Substitutions in a minibinder against glutathione S-transferase

The target is a glutathione S-transferase from flowering plants (Mesangiospermae).

Target sequence: MGVRVALHLKGVVDYDFLQERLGEKSQLLLESNPVYKKIPVLIHNHNPVCESMIIVEYADEAWAASGRAIRTADPYDRALHRFWAACIDDEVRVAPRSAAVKAETQEARAEAMEQSLAGLELLEESLAKLSKGRGFVGGDAMAYLDIALGCYLGWMKACETVIGHRFLDEEKTPLLVGWAERFCSHEAVKDWMPETDELLELAKVLQPKRKVSTAN

Starting binder sequence: QEIIILDLAPDPRVDYAESYLTDPQGRRVRVRVPYAELRAAGGETVSEVNRRYIREGPEDDITLLR

Predicted structure:
């Protein structure tokens, strides 16, 4: 979804979206990303661009004259946003999925959940400074870091459902809760945000065969 | 200009590609092409298959977005 969010922000509305299935990768995907054979891929005039946040930066550059800037103008802010995007990928994107989908024991689940909660609390502490008091990290509009964090929200909600525990909490992470609501309701996002039940069906394909993730 | 996104759709149970295009009349349309047809397309690109579907495809696979 992050690719479509970026294209929307750039005013790019005409494209082909090819759904890839986790167990059956298309020949086009294998040819376009032969190194990792992974989605997402943006093919622009026969040139494949791989990795979601690389694609987001590419879109901002390729359509620089169109729509809204995704990268901030200040070089220090860009570097800081890239730092936090990398931090989020390791601590926030991976850990909830490991807890809900891949953990084979209660102990492994608890450890992955603690890691994710610690990362979210650290981000909460920094969010006001990162956003400079505005609704998004990009100010009044979403930018690079908003996309990096926000495109994970659907999976986070699915993980919460499986585990029976909140990652985003109004008492501990009130700024992230408010931010998440604004991101999910944004015109660039709302049509692409996955339903929790769709992600739960997908998570069943990803989990170990001898253990089923519990959901109430 | 050709723009193709390869990504995971929200619902893994569907077996079609979705494309968001502007038809020759300037209207925005959504086109759904079965994945099996995309695999079977020998010499056609994804964009060529989608444009053909706008002209010739089943009516239920084409939705006006306005």
């Amino acid at each position: 979804m992050g690719v479509r969010v970026a294209l929307h922000l750039k005013g790019v509305v005409d494209y082909d979206f090819l759904q890839e299935r986790l167990g059956e990768k298309s020949q086009l995907l294998l040819e376009s990303n032969p190194v990792y054979k992974k989605i997402p891929v943006l093919i622009h005039n026969h040139n494949p661009v791989c990795e979601s946040m690389i694609i987001v930066e590419y879109a901002d550059e390729a359509w620089a004259a169109s729509g809204r800037a995704i990268r901030t103008a200040d070089p220090y802010d860009r570097a800081l946003h890239r730092f936090w995007a990398a931090c989020i990928d390791d601590e926030v994107r991976v850990a909830p999925r490991s807890a809900a989908v891949k953990a084979e024991t209660q102990e492994a689940r608890a450890e992955a959940m603690e890691q994710s909660l610690a990362g979210l609390e650290l981000l909460e502490e920094s969010l006001a400074k990162l956003s400079k008091g505005r609704g998004f990290v990009g100010g009044d509009a979403m930018a690079y870091l908003d996309i990096a964090l926000g495109c994970y929200l659907g999976w986070m909600k699915a993980c919460e459902t499986v585990i029976g525990h909140r990652f985003l909490d109004e008492e501990k992470t009130p700024l992230l809760v408010g931010w998440a609501e604004r991101f999910c309701s944004h015109e660039a996002v709302k049509d692409w945000m996955p339903e929790t039940d769709e992600l739960l069906e997908l998570a069943k394909v990803l989990q170990p065969k001898r253990k089923v993730s519990t959901a109430n | 200009q050709e723009i193709i996104i390869l990504d995971l759709a929200p619902d893994p149970r569907v077996d079609y590609a979705e494309s968001y295009l502007t038809d020759p009349q300037g209207r925005r349309v959504r086109v759904r092409v079965p994945y099996a047809e995309l695999r079977a397309a020998g010499g056609e690109t994804v964009s060529e298959v989608n444009r053909r579907y706008i002209r010739e495809g089943p009516e239920d696979d084409i939705t006006l977005l306005r």

All structures and effects on binding described here are computed predictions, not measurements.

The Y20L variant's affinity is estimated to be close to that of the starting design, which is kept. In the binder's second strand, leucine packs against target Y15 and W192 and pairs its backbone with Y15, as tyrosine does. The aromatic ring therefore seems dispensable when another sizeable hydrophobic group takes its place.

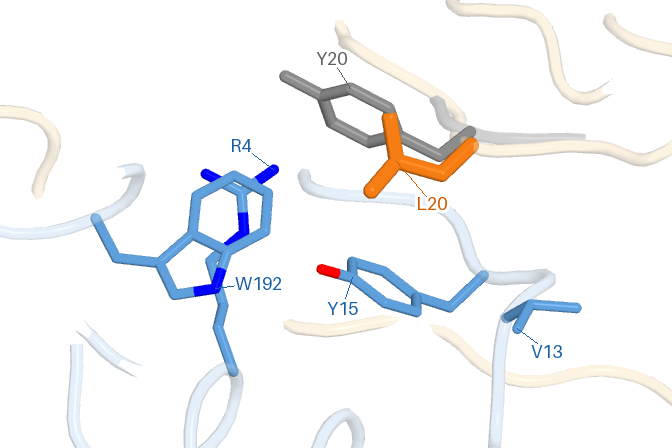
Y20L beside target R4, V13, Y15 and W192, with the old side chain gray, the new one orange and target residues blue. The close-ups each come from a single predicted structure, whose polar contacts are dashed; only those that persist from model to model count as bonds in the text.

Following R39A, in the binder's first helix, predicted binding is essentially unchanged, and the starting design stays. Alanine gives up a salt bridge to target E24, and the one between binder D15 and target R21 also disappears. These charge pairs appear to contribute little, as is common where water competes for them.

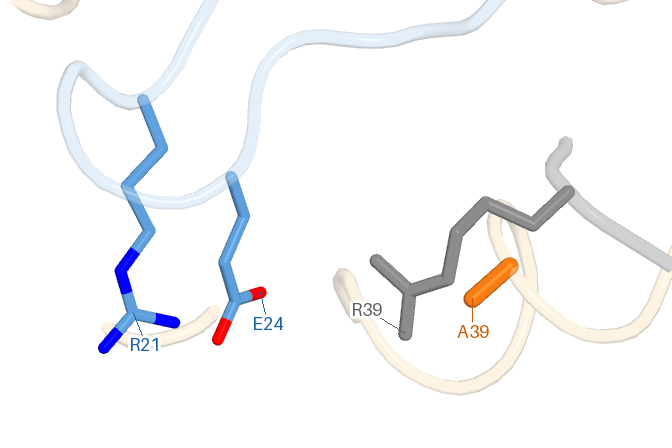
R39A with target R21 and E24.

By the model's reckoning, S19E makes a weaker binder than the starting design and is dropped. The second-strand serine touches target D16 and hydrogen-bonds to it. The variant cannot be placed reliably, so its contacts are unknown, but a longer, negative side chain would plausibly crowd and repel that aspartate.

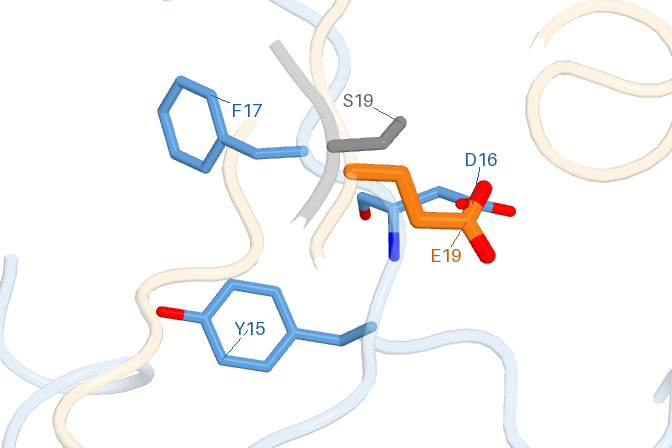
S19E laid onto the earlier design's pose, with target Y15, D16 and F17.

The computed verdict on I5V, in the binder's first strand, is no real change, so isoleucine stays. Valine, a carbon shorter, no longer reaches target R4 and L7. It still packs against target V3, Y15 and F17 and keeps the backbone hydrogen bonds to D16 and L18, which apparently suffices.

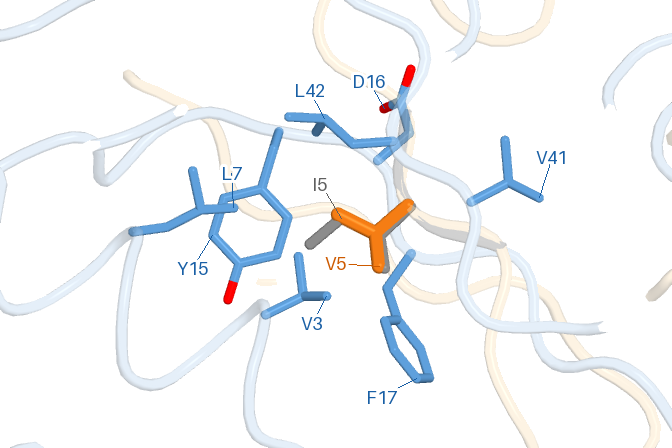
I5V among target V3, L7, Y15, D16 and F17.

Once A9S is introduced, the design is predicted to bind neither more tightly nor more weakly, and alanine is retained. Both residues rest against target Q19 from the loop after the first strand. The added hydroxyl finds no steady hydrogen-bond partner on the target.

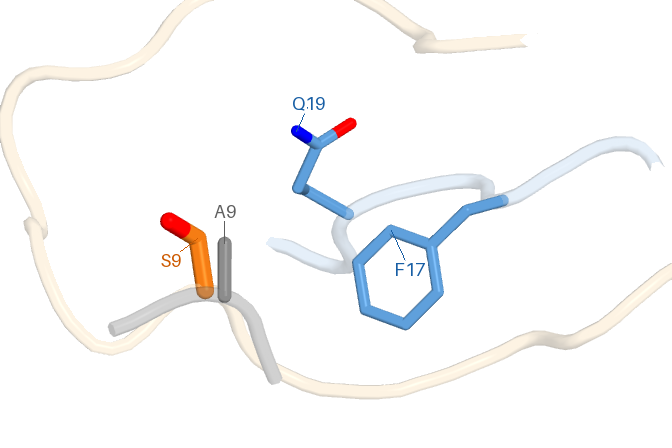
A9S with target F17 and Q19.

With Q1M and L21M together, estimated affinity remains near that of the starting design, and neither is adopted. At the binder's N terminus, methionine still touches target H44 but loses glutamine's hydrogen bonds to H44 and W63, suggesting that these are not essential. Binder position 21, in the second strand, only grazes the target with either side chain.

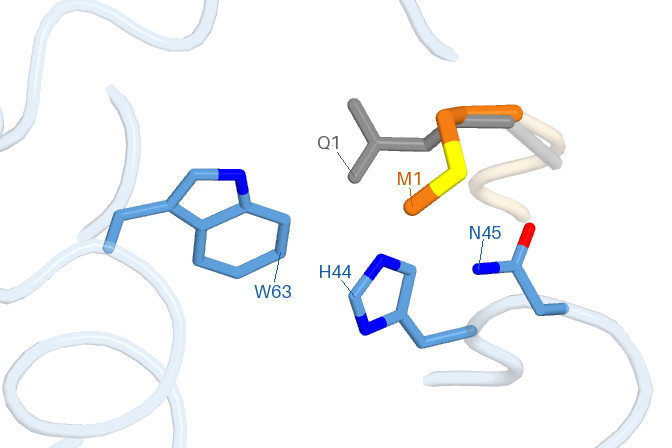
Q1M with target H44, N45 and W63.

Following P10L, the complex shows improved predicted binding, and this variant becomes the best design so far. The loop proline lies against target P194 and E198, whereas leucine here keeps only P194. Nearby, binder A9 gains packing against target R21, and the backbone of binder P12 gains a hydrogen bond to it, although some packing is lost elsewhere. Removing proline's rigid ring may let the loop settle more favorably.

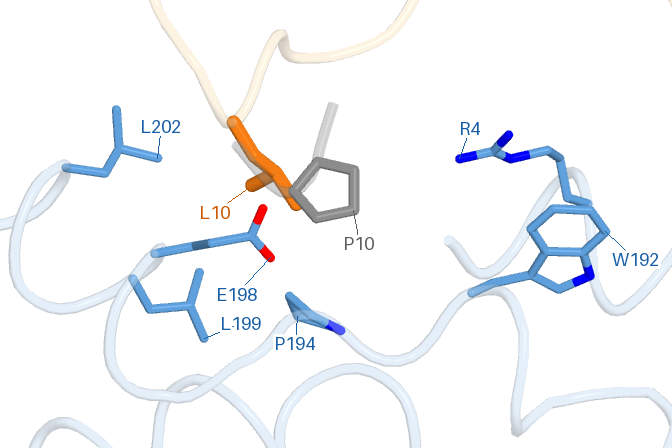
P10L with target W192, P194, E198, L199 and L202.

Adding E2R and L8Q gives a binder that the model reckons about as good as the P10L design, so neither is carried forward. Both lie in the first strand. Arginine preserves the backbone bonds to target N45 but loses a hydrogen bond to H46. Glutamine keeps leucine's contacts with target L22 and L202, touches I39 and hydrogen-bonds to the backbone of E20. The effects could be small or could cancel.

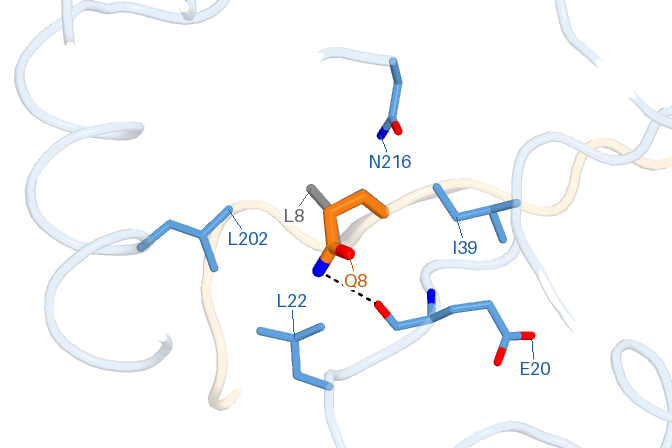
L8Q with target E20, L22, I39 and L202.

The prediction for L6G with L10I is a large loss of binding, and the pair is discarded. No reliable bound arrangement emerges. Beforehand, binder L6 extends from the first strand into a hydrophobic patch of target L18, L28, L29, V41 and I43, while binder L10 touches target P194. Glycine would leave that patch uncovered and loosen the strand, making it the likelier cause, though its effect is not isolated.

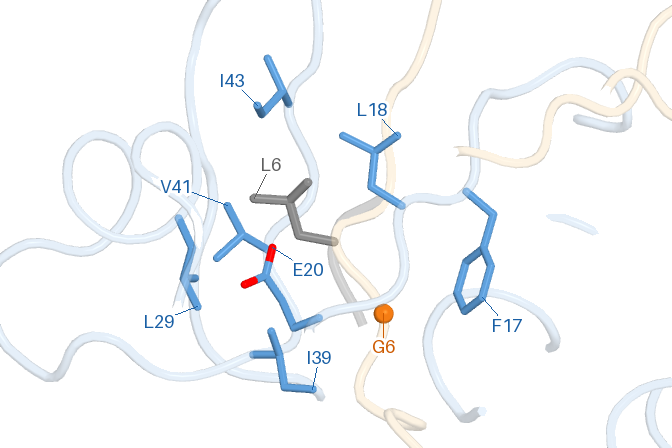
L6G with target L18, L29, V41 and I43.

Once Y16G is introduced, the binder is expected to be weaker than the best design so far, so tyrosine stays. The backbone of this second-strand residue hydrogen-bonds to target Q19, whereas glycine only brushes it. Since the lost bond does not involve the ring, tyrosine may serve mainly to hold the strand in shape, which flexible glycine does poorly.

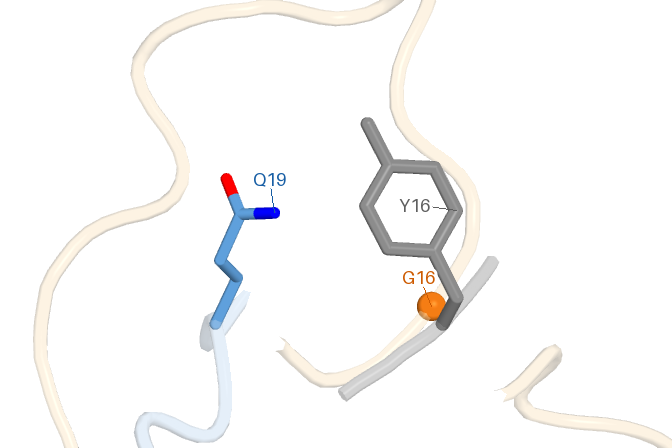
Y16G with target Q19.

The affinity of the D7A and V14A variant is estimated to be lower than that of the best design so far, and it is set aside. In the first strand, binder A7 retains backbone pairing with target L18 and E20 but loses aspartate's hydrogen bond to the backbone of target M1. In the loop, binder A14 keeps its backbone bond to target R21 but lacks valine's packing against Q19. Either shortened side chain could be responsible.

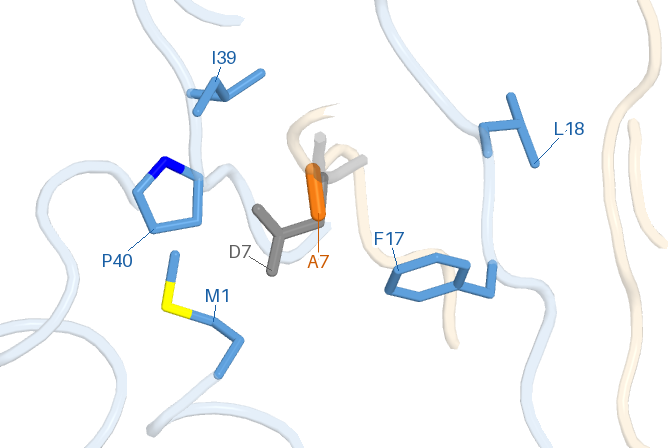
D7A with target M1, F17, L18 and P40.

Following V14L and D15R, both in that loop, modelled binding is impaired, and neither is kept. Leucine loses valine's contact with target Q19, and arginine turns a salt bridge with target R21 into a close approach of positive charges. Because that bridge vanishes harmlessly in the R39A variant, repulsion or disturbed loop packing is a better explanation than the missing bridge alone.

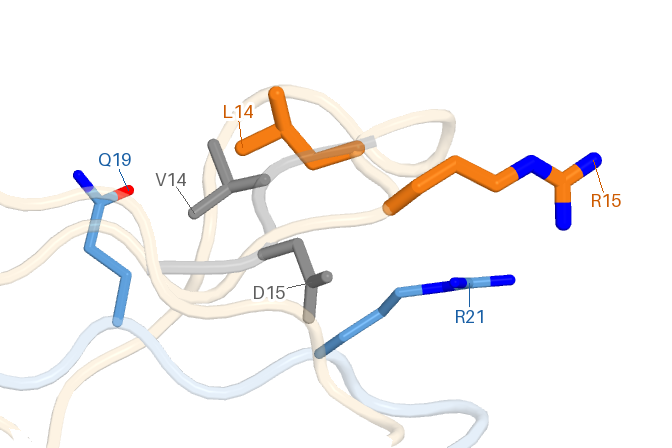
V14L and D15R with target Q19 and R21.

By the model's reckoning, N50A with D61Y makes a far stronger binder, and both join P10L in the best design so far. Binder N50, in the second helix, hydrogen-bonds to target D16. Alanine makes no lasting target contact, but D16 now meets the backbone of binder S47 and the side chain of binder I4. Loop position 61 has no steady contact with the target before or after. A smaller residue at position 50 may let the helix seat better, but the contacts do not fully explain so large a gain, and neither substitution can be credited alone.

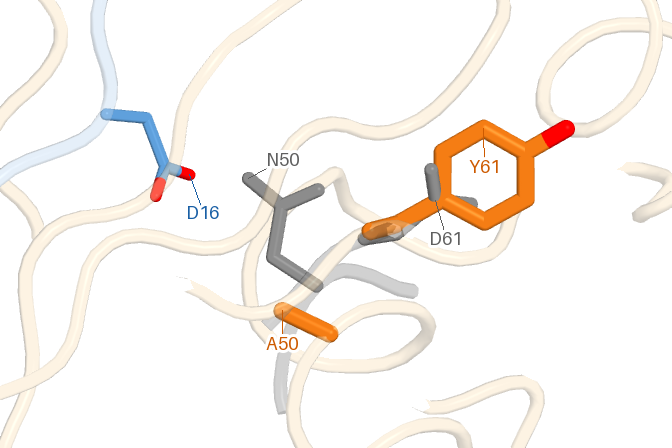
N50A and D61Y with target D16.

The computed call for L8Q, made alone on this new design, is no change, and leucine stays. Glutamine again hydrogen-bonds to the backbone of target E20 and touches I39, this time giving up L22 and L202. A polar bond seems to substitute about evenly for hydrophobic packing here.

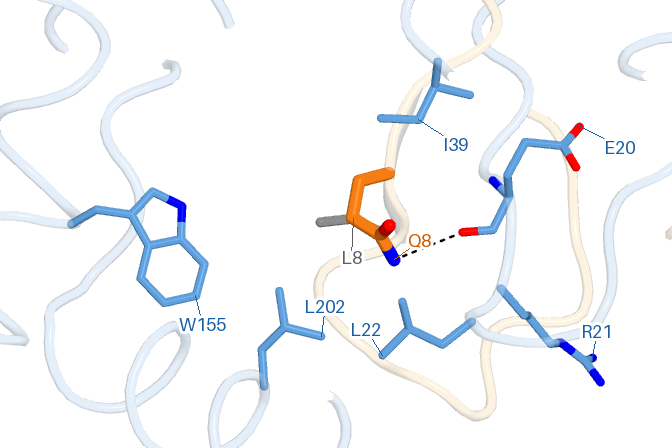
L8Q with target E20, R21, L22, I39 and L202.

With V46E in the second helix, the binder is predicted to become weaker, so valine is kept. Both side chains lie against target D16, but glutamate brings a negative charge close to it. Repulsion is the probable cause, and it would also fit the result for S19E.

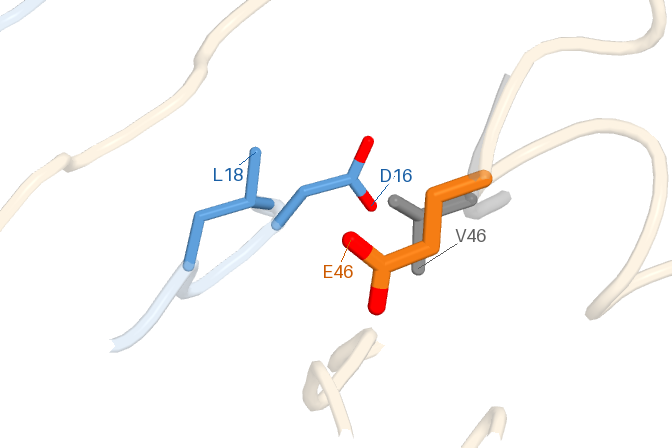
V46E with target D16 and L18.

The affinity estimated for D7I with P12Y is far below that of the best design so far, and both are rejected. Isoleucine keeps the strand pairing and adds contact with target Q19, but loses the hydrogen bond to target M1. Tyrosine preserves the loop's backbone bond to target R21. Elsewhere, binder I4, I5 and L10 lose contact with target L18, R4 and E198, respectively. Both variants that replace D7 lose the M1 bond and fare worse, hinting that it matters, although each carries a second substitution.

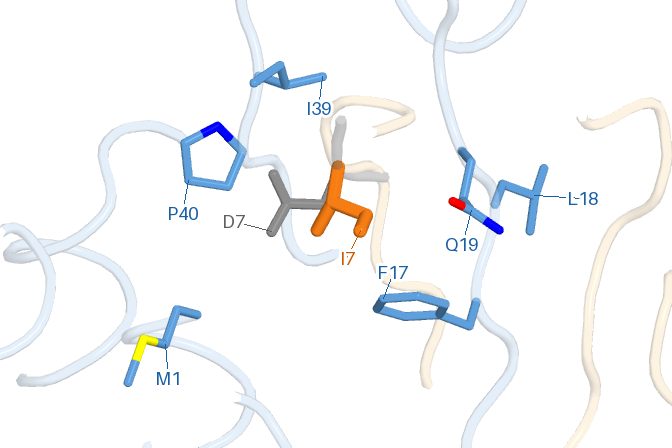
D7I with target M1, F17, L18 and Q19.

Following the loop substitutions A9V and D15L, predicted binding is impaired, and neither is adopted. Valine retains alanine's contacts with target Q19 and E20 but loses R21. Leucine packs against that arginine, which binder D15 now only skims, while binder V14 loses its backbone bond to it. The added bulk may disturb the loop's fit, though the two effects cannot be separated.

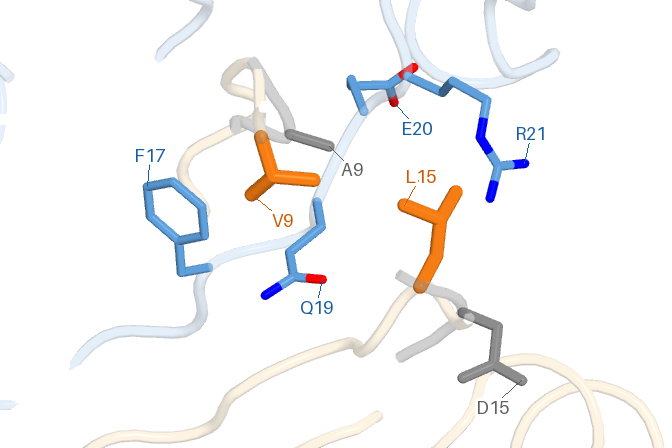
A9V and D15L with target F17, Q19, E20 and R21.

The best design overall carries P10L, N50A and D61Y. It is predicted to bind far better than the starting design, with a confidently modelled interface.

Final binder sequence: QEIIILDLALDPRVDYAESYLTDPQGRRVRVRVPYAELRAAGGETVSEVARRYIREGPEDYITLLR

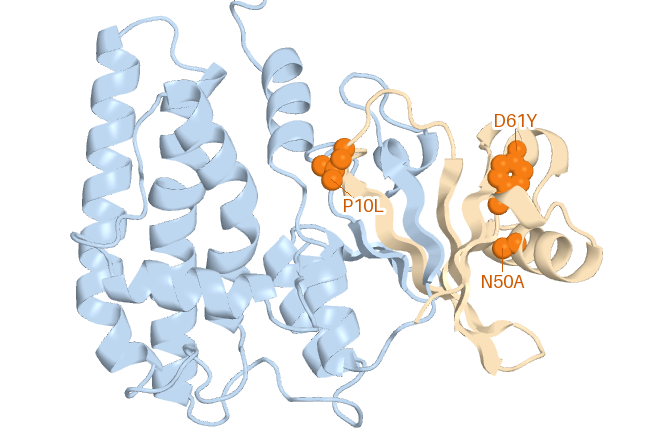
The final complex, with the target pale blue, the binder pale orange and the side chains changed by P10L, N50A and D61Y as orange spheres.

The predictions favor a binder whose first two strands pair with the target's backbone along Y15 to E20 and V41 to N45. Hydrophobic side chains at binder positions 3 to 6 cover the adjoining surface, and L6 appears especially important, while position 5 accepts valine. Aspartate is the safest choice at binder position 7, where it reaches the backbone of target M1. Binder position 8 takes leucine or glutamine, and position 20 tyrosine or leucine.

In the binder's loop, leucine is favored over proline at position 10, and position 9 accepts the small alanine or serine. Binder P12, V14 and D15 are best retained, though the evidence comes only from paired substitutions. Around target D16, the predictions favor uncharged binder residues such as S19 and V46, along with A50 when combined with Y61. They argue against glutamate near target D16, against glycine in the binder's contacting strands and, less certainly, against positive charge beside target R21.